Engineer: What surface does the binder cover on this target, an HTH domain-containing protein from Enterococcus? Here are the starting sequences.

Target: MEKLTIIEKGVLDLIPRGPETKVSINYISRMTSLDERSIYEVVNRLRSKGVPVCAKRNGSEKDRGYYIARTIEERDEGLAAYKSQIVDMQKMVYQVESVDLDSWEKELQRHSKKEIS

Binder: DAAIRAAVREYVQTLADDFREYAAEQGEKWAGDPEFISFEFELPDFDAGEFSPSFTLSRSFTEEEARTFAQHYRIFRLIIRRLLARARQ

Structure prediction before any mutation:
């Protein structure tokens, strides 16, 4: 495991263990005086160094924020939204790749006329 | 608790050593001198909740150097303040 920098240690210190208490990026920003972009980068570096930082981005303000996963169940729950996004992004790529670039607009106009009539 | 205070003292010493290493690395990078930034730190008084790290420079920081150093120094102090608060409880 790579050594953490002082900045990384500071951000990690602020992130609670377990999902019961989460901290917002705004809280971390106020405590460290780092801007939010820098905090995203630090969290990414923590993950790359083996720290299991999870984020809940949905729900009420109380339920959103960062936490450290302690168990496999907590980790899997924290990753679920990311896994769903990956599936959605793959689907979008497939849909665009399947378009006939030469005929799509003509076909769309033909379908529009069909529905009107 | 004496066990909690002992653990905090050890971690504070580790953090101070890490910060000295950071300062030496930046001194070498910025001025070609690992002693450019002379960092002094005494272990804090847990009951007073105070600590007074200090540093001296062989020359003034540039604006970019000052900004970078201040960020690391602020976070170093934040970690120690949080550790001291935990040790008093």
């Amino acid at each position: 495991m790579e050594k953490l920098t002082i900045i990384e240690k500071g951000v990690l210190d602020l992130i609670p263990r377990g999902p019961e208490t989460k901290v917002s990026i705004n809280y971390i920003s106020r405590m460290t005086s780092l801007d939010e972009r820098s905090i995203y980068e630090v969290v990414n570096r923590l993950r790359s160094k083996g720290v299991p930082v999870c984020a809940k981005r949905n729900g009420s303000e109380k339920d959103r924020g960062y936490y450290i996963a302690r168990t496999i169940e907590e980790r899997d729950e924290g990753l679920a939204a990311y896994k769903s996004q990956i599936v959605d992004m793959q689907k979008m790529v497939y849909q665009v790749e399947s378009v006939d670039l030469d005929s799509w607009e003509k076909e769309l106009q033909r379908h529009s006329k069909k529905e009107i009539s | 608790d004496a066990a909690i205070r002992a653990a905090v003292r050890e971690y504070v010493q580790t953090l101070a050593d890490d910060f000295r290493e950071y300062a030496a690395e930046q001194g070498e990078k910025w001025a070609g001198d690992p002693e450019f930034i002379s960092f002094e730190f005494e272990l804090p008084d847990f009951d007073a909740g105070e600590f007074s790290p200090s540093f001296t420079l062989s020359r003034s920081f540039t604006e970019e150097e000052a900004r970078t150093f201040a960020q690391h120094y602020r976070i170093f102090r934040l970690i120690i303040r949080r550790l001291l608060a935990r040790a008093r409880q």

Analyst: A mostly helical patch. The target's I6, I7, L14, M31 and L34 supply hydrophobic surface beside G10, T32 and S33, with charged K3, K9 and D13 nearby. The binder covers it with two helices. Every structure and outcome here is computed, not measured in a laboratory.

Engineer: The first round is Y11→Q + D18→W, in the binder's first helix. Y11 grazes target K9, and D18 forms salt bridges with target K3 and K9. Does predicted recognition improve?

Analyst: No, it worsens. Q11 makes no lasting contact, and W18 lies against target K3, L4 and K9. Losing the charge pairing may be the cost, though the mutations aren't separated.

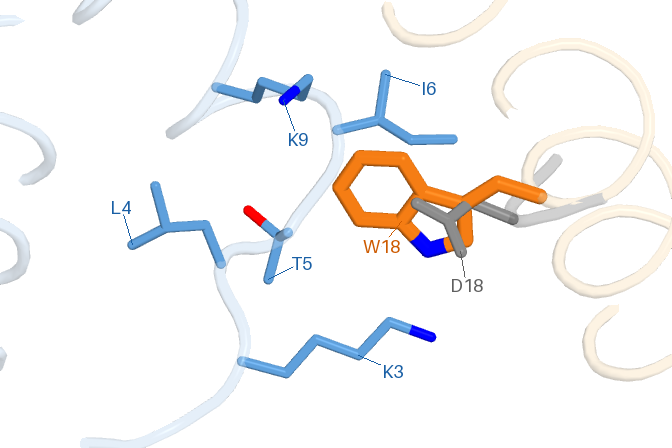
D18→W near target K3, L4 and K9, with the old side chain gray, the new one orange and target residues blue. Dashes in these pictures mark polar contacts in a single prediction; the discussion ignores those that don't recur across predictions.

Engineer: I79→Q changes a second-helix residue resting on target K9 and G10. Where does it land against the best design so far?

Analyst: Far below it in the prediction, with no reliable docking. Glycine leaves the target's backbone exposed, and a polar amide probably covers it less well than a hydrocarbon.

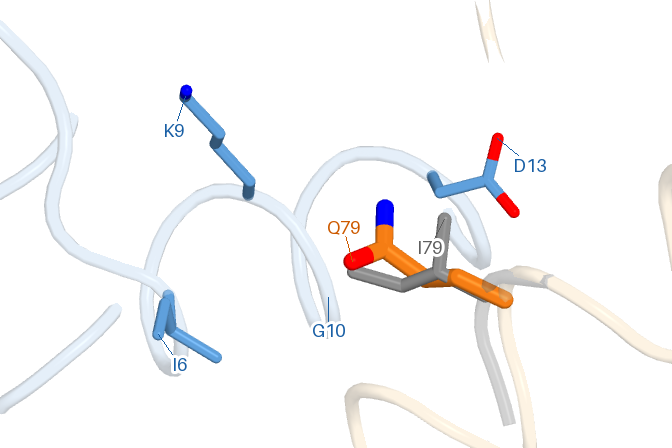
I79→Q beside target I6, K9, G10 and D13.

Engineer: Is Y11→E, replacing that light touch on target K9, expected to enhance or reduce affinity?

Analyst: Expected to do neither, so it isn't kept. E11 finds no steady partner, and binder R86 loses its salt bridge to target D13. Neither old contact appears essential here.

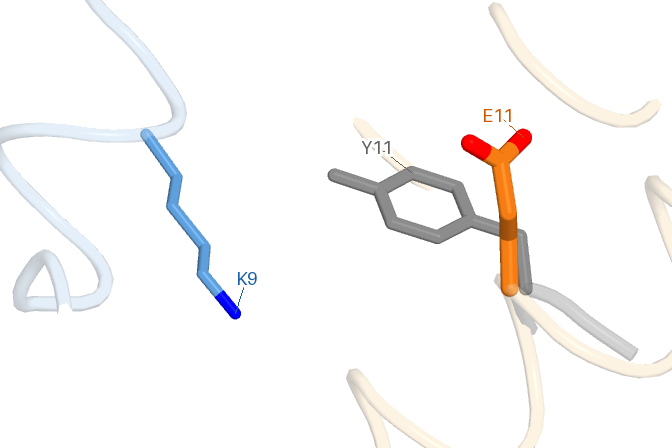
Y11→E with target K9.

Engineer: Second-helix I75 nestles among target I6, I7, T32 and L34. What is the net effect of I75→F?

Analyst: A large predicted loss in binding, with no trustworthy placement. Phenylalanine is hydrophobic too, so its shape or bulk is the likely problem.

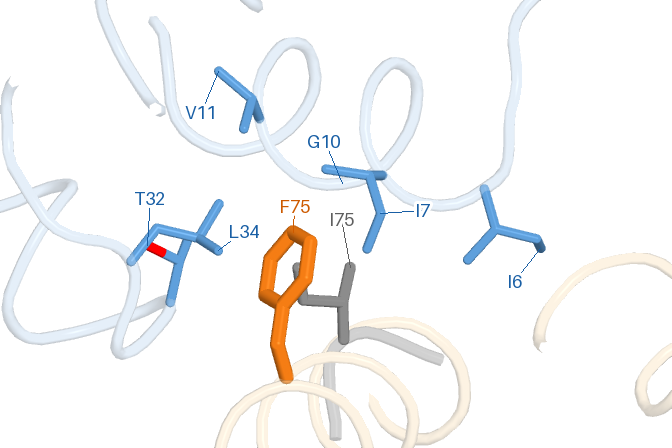
I75→F among target I6, I7, T32 and L34.

Engineer: Does I75→Y, in that same hydrophobic cluster, improve recognition?

Analyst: No, modelled recognition is much worse and the docking is again uncertain. A second aromatic ring fares badly, suggesting a snug site.

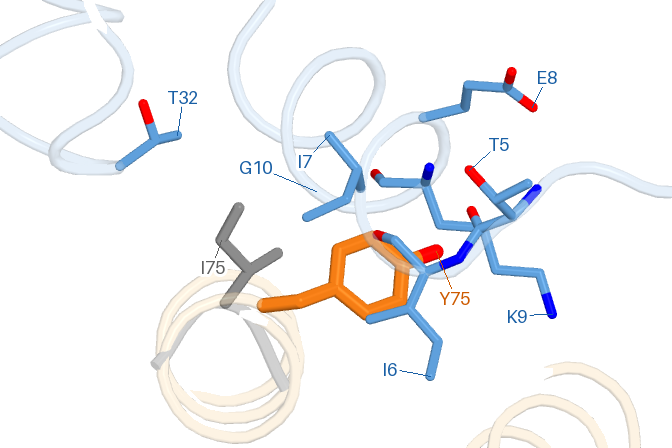
I75→Y overlaid on the earlier design's pose, near target I6, I7, G10 and T32.

Engineer: Next is Y22→W + H72→N. First-helix Y22 touches target I6, and second-helix H72 touches target I7. Where does this land?

Analyst: Above the starting design in the prediction, so both mutations carry forward. W22 has no persistent target contact, while the smaller N72 still meets I7. The contacts don't explain the gain, and neither mutation can take sole credit.

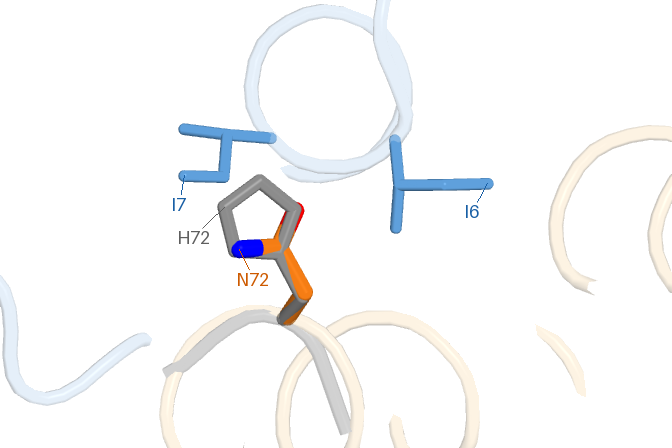
H72→N beside target I6 and I7.

Engineer: In F19→W + Q71→M, first-helix F19 leans on target I6 and second-helix Q71 brushes target L34. Enhancing or reducing?

Analyst: Expected to reduce affinity sharply. Yet W19 still meets I6, and M71 reaches target I7 and L34. The contacts leave this loss unexplained.

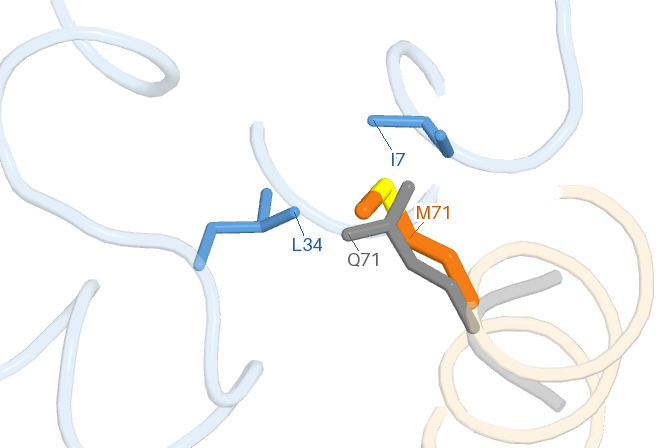
Q71→M with target I7 and L34.

Engineer: What is the net effect of I75→F + R82→H? I75 fills the hydrophobic cluster. Second-helix R82 pairs with target D13's charge, hydrogen-bonds to its backbone and lies against target L14.

Analyst: A heavy computed loss, without a dependable pose. Histidine is shorter and mostly neutral, but I75→F was already very costly alone, so this says little about position 82.

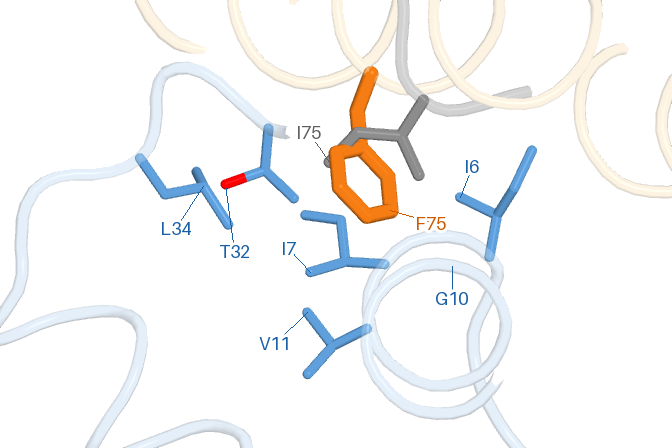
I75→F surrounded by target I6, I7, G10, V11, T32 and L34.

Engineer: F55→V alters a strand residue with no lasting target contact. Does recognition improve?

Analyst: No, predicted recognition is about unchanged, and F55 stays. Valine also sits away from the interface, which probably explains the indifference.

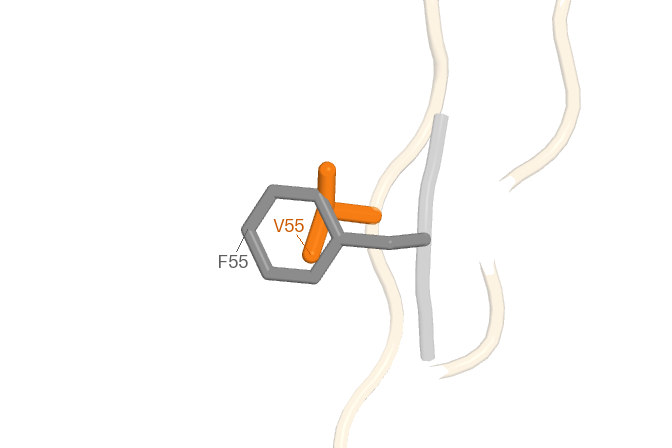
F55→V, with no target residue near enough to draw.

Engineer: Q71→E + R86→Q changes the residue skimming target L34 and the second-helix arginine paired with target D13. Where does it land?

Analyst: Far below the best design so far, as modelled. E71 rests on L34, and Q86 loses touch with the target. A charge against leucine could hurt, as could the missing salt bridge, although that bridge vanished harmlessly with Y11→E.

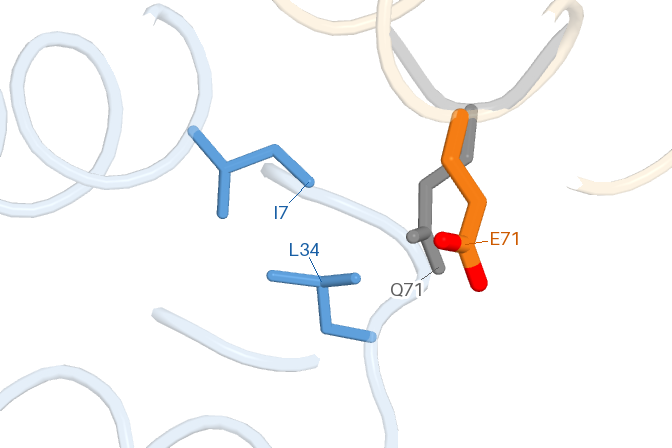
Q71→E beside target I7 and L34.

Engineer: Now R74→S + R82→Y. Second-helix R74 lies against target S33 and hydrogen-bonds to it, while R82 holds target D13 and L14. Enhancing or reducing?

Analyst: Expected to be strongly reducing, with no clear docking. Serine lacks arginine's reach and tyrosine its charge, so either could be responsible.

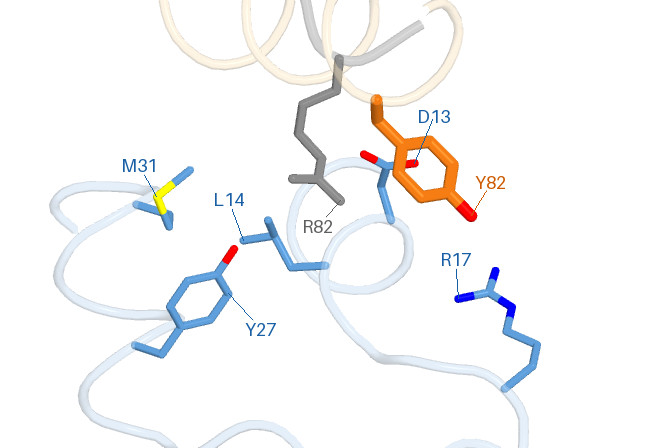
R82→Y overlaid on the earlier design's pose, near target D13, L14, Y27 and M31.

Engineer: Second-helix L78 sits against target M31. What is the net effect of L78→I?

Analyst: A large predicted loss, and the placement becomes unreliable. The size is the same, but isoleucine branches nearer the backbone, which may spoil the fit or the helix.

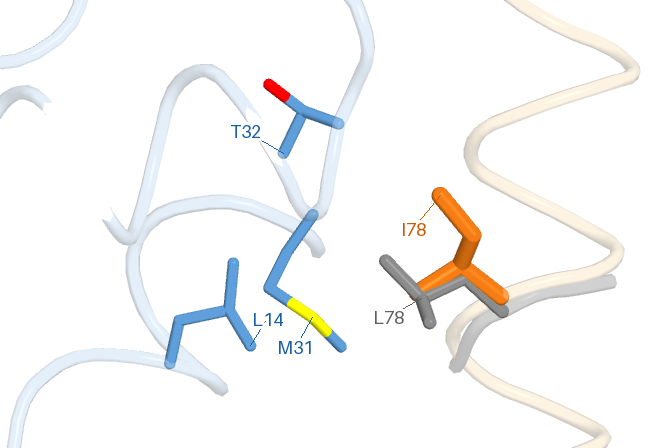
L78→I with target L14, M31 and T32.

Engineer: Does R74→W, replacing the hydrogen-bond partner of target S33, improve recognition?

Analyst: No, predicted recognition falls steeply and no convincing pose emerges. A rigid ring probably can't reproduce arginine's flexible polar contact with that loop.

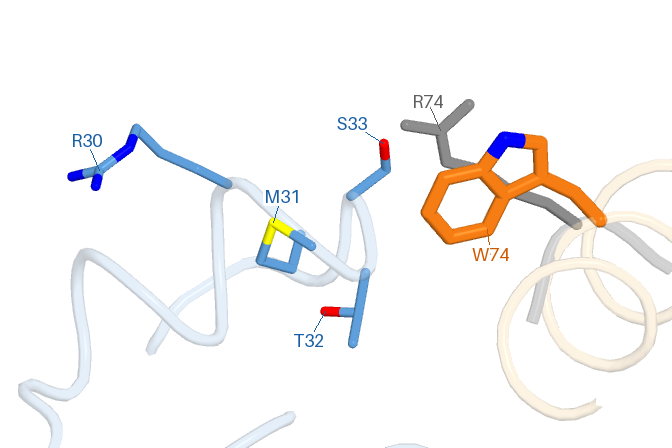
R74→W overlaid on the earlier design's pose, near target M31, T32 and S33.

Engineer: Where does I79→A land, shortening the side chain over target K9 and G10?

Analyst: Far below in the prediction, with the docking in doubt. Alanine likely leaves a gap over the glycine. Together with the glutamine result, this suggests a need for hydrophobic bulk.

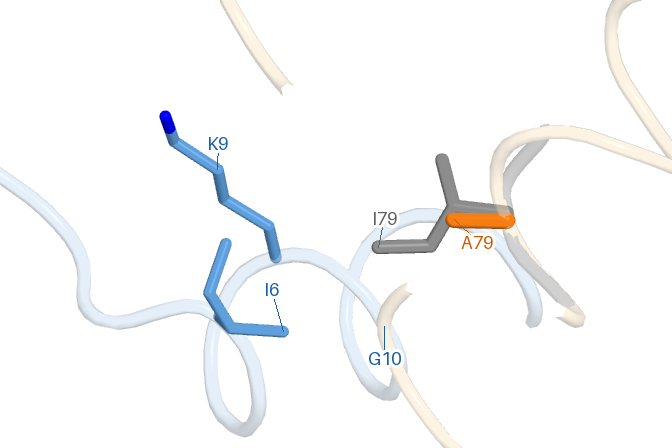
I79→A overlaid on the earlier design's pose, near target I6, K9 and G10.

Engineer: N72→F + I75→A changes a contact with target I7 and the residue amid target I6, I7, T32 and L34. Enhancing or reducing?

Analyst: Expected to be greatly reducing, with no settled pose. Alanine may hollow out the cluster, or phenylalanine may crowd I7.

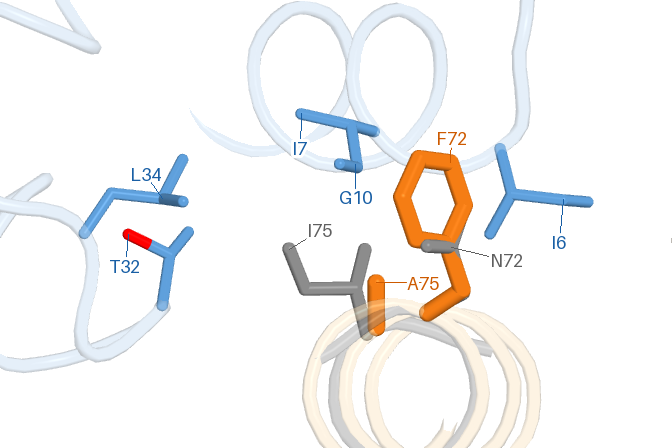
N72→F + I75→A overlaid on the earlier design's pose, near target I6, I7, T32 and L34.

Engineer: What is the net effect of L78→Y + R82→Y, where L78 meets target M31 and R82 meets target D13 and L14?

Analyst: A severe computed loss, again without credible docking. Two rings may crowd this patch, and neither supplies a positive charge for D13. Their shares can't be separated.

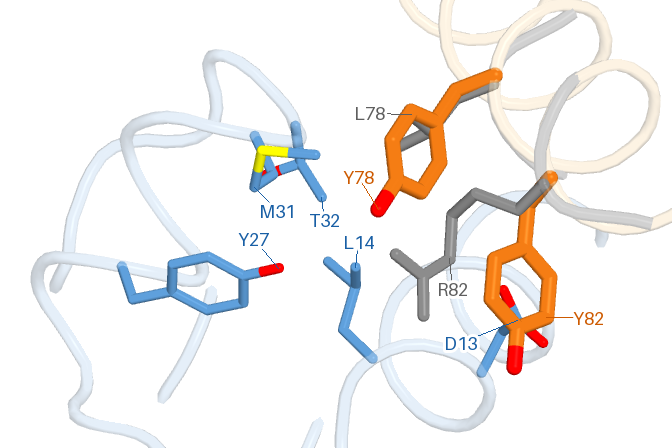
L78→Y + R82→Y overlaid on the earlier design's pose, near target D13, L14, M31 and T32.

Engineer: Does I79→L, again over target K9 and G10, improve recognition?

Analyst: Yes, predicted recognition improves, and the mutation is kept. L79 spans target I6, K9, G10 and D13, so branching farther from the backbone seems to fit better. Other binder contacts shift too. E10 pairs with target K9, Y11 packs against that lysine, and T14 meets target T5. D18 gives up its salt bridges, and N72 leaves target I7.

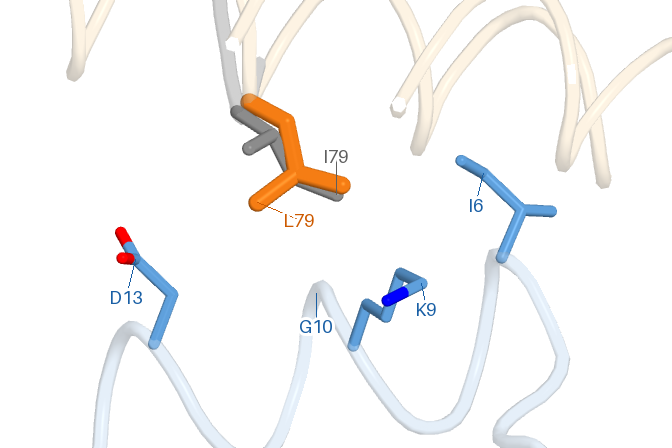
I79→L with target I6, K9, G10 and D13.

Engineer: Binder Q71 now rests on target I7 and L34. Where does Q71→V land?

Analyst: Below the best design so far, by prediction. V71 keeps I7 but misses L34, perhaps because it is too short. The new contacts from binder E10, Y11 and T14 also disappear, while some older ones return.

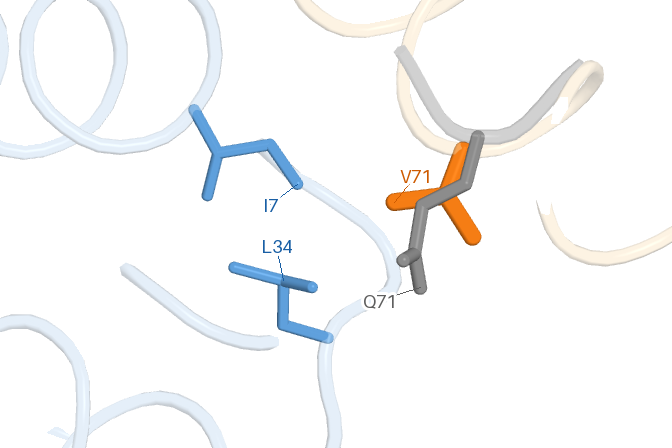
Q71→V beside target I7 and L34.

Engineer: Consider E10→P + Q71→R. First-helix E10 pairs with target K9, and Q71 covers target I7 and L34. Enhancing or reducing?

Analyst: Expected to be strongly reducing. P10 loses the salt bridge, and binder Y11 and T14 lose their packing, while R71 retains I7 and L34. Proline may distort the helix, but arginine's charge beside hydrophobic residues could also contribute.

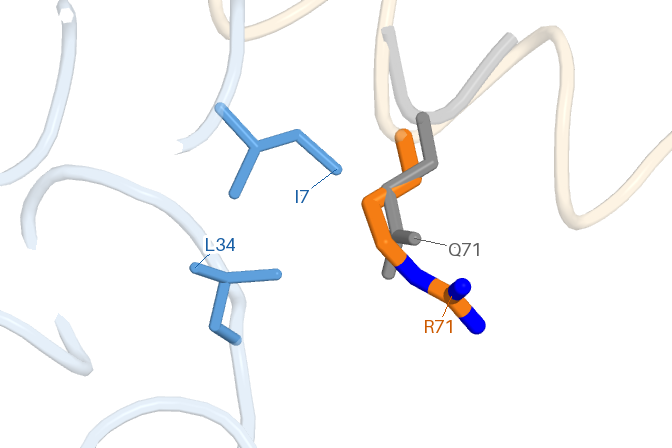
Q71→R with target I7 and L34.

Engineer: Which design comes out best overall?

Analyst: The one carrying Y22→W + H72→N + I79→L. It is predicted to bind far better than the start, with a confidently modelled interface.

Final binder: DAAIRAAVREYVQTLADDFREWAAEQGEKWAGDPEFISFEFELPDFDAGEFSPSFTLSRSFTEEEARTFAQNYRIFRLLIRRLLARARQ

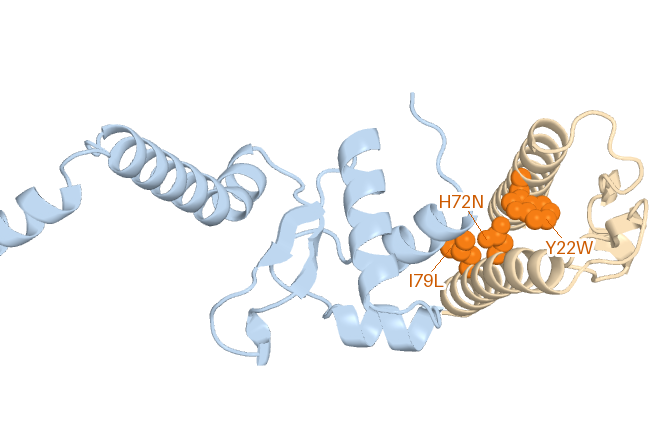
The final complex, with the target pale blue, the binder pale orange and side chains changed from the start as orange spheres.

Engineer: So what does this target want from a binder?

Analyst: The predictions favor precisely shaped aliphatic side chains on the binder's second helix: isoleucine at 75 against target I7 and T32, leucine at 78 against target M31 and T32, and leucine at 79 over target G10.

Around that core, they favor keeping R74, and Q71 for its reach to target I7 and L34. R82 suits target D13, with R86 alongside, though neither was mutated alone. W22 and N72 are supported only as a pair. On the first helix, E10 and D17 complement target K9 and K3 in the final model.

They disfavor aromatic rings at 75, tryptophan at 74, isoleucine at 78, valine at 71, and small or polar residues at 79. Hydrophobicity alone isn't enough, since even exchanging leucine and isoleucine changes the predicted binding.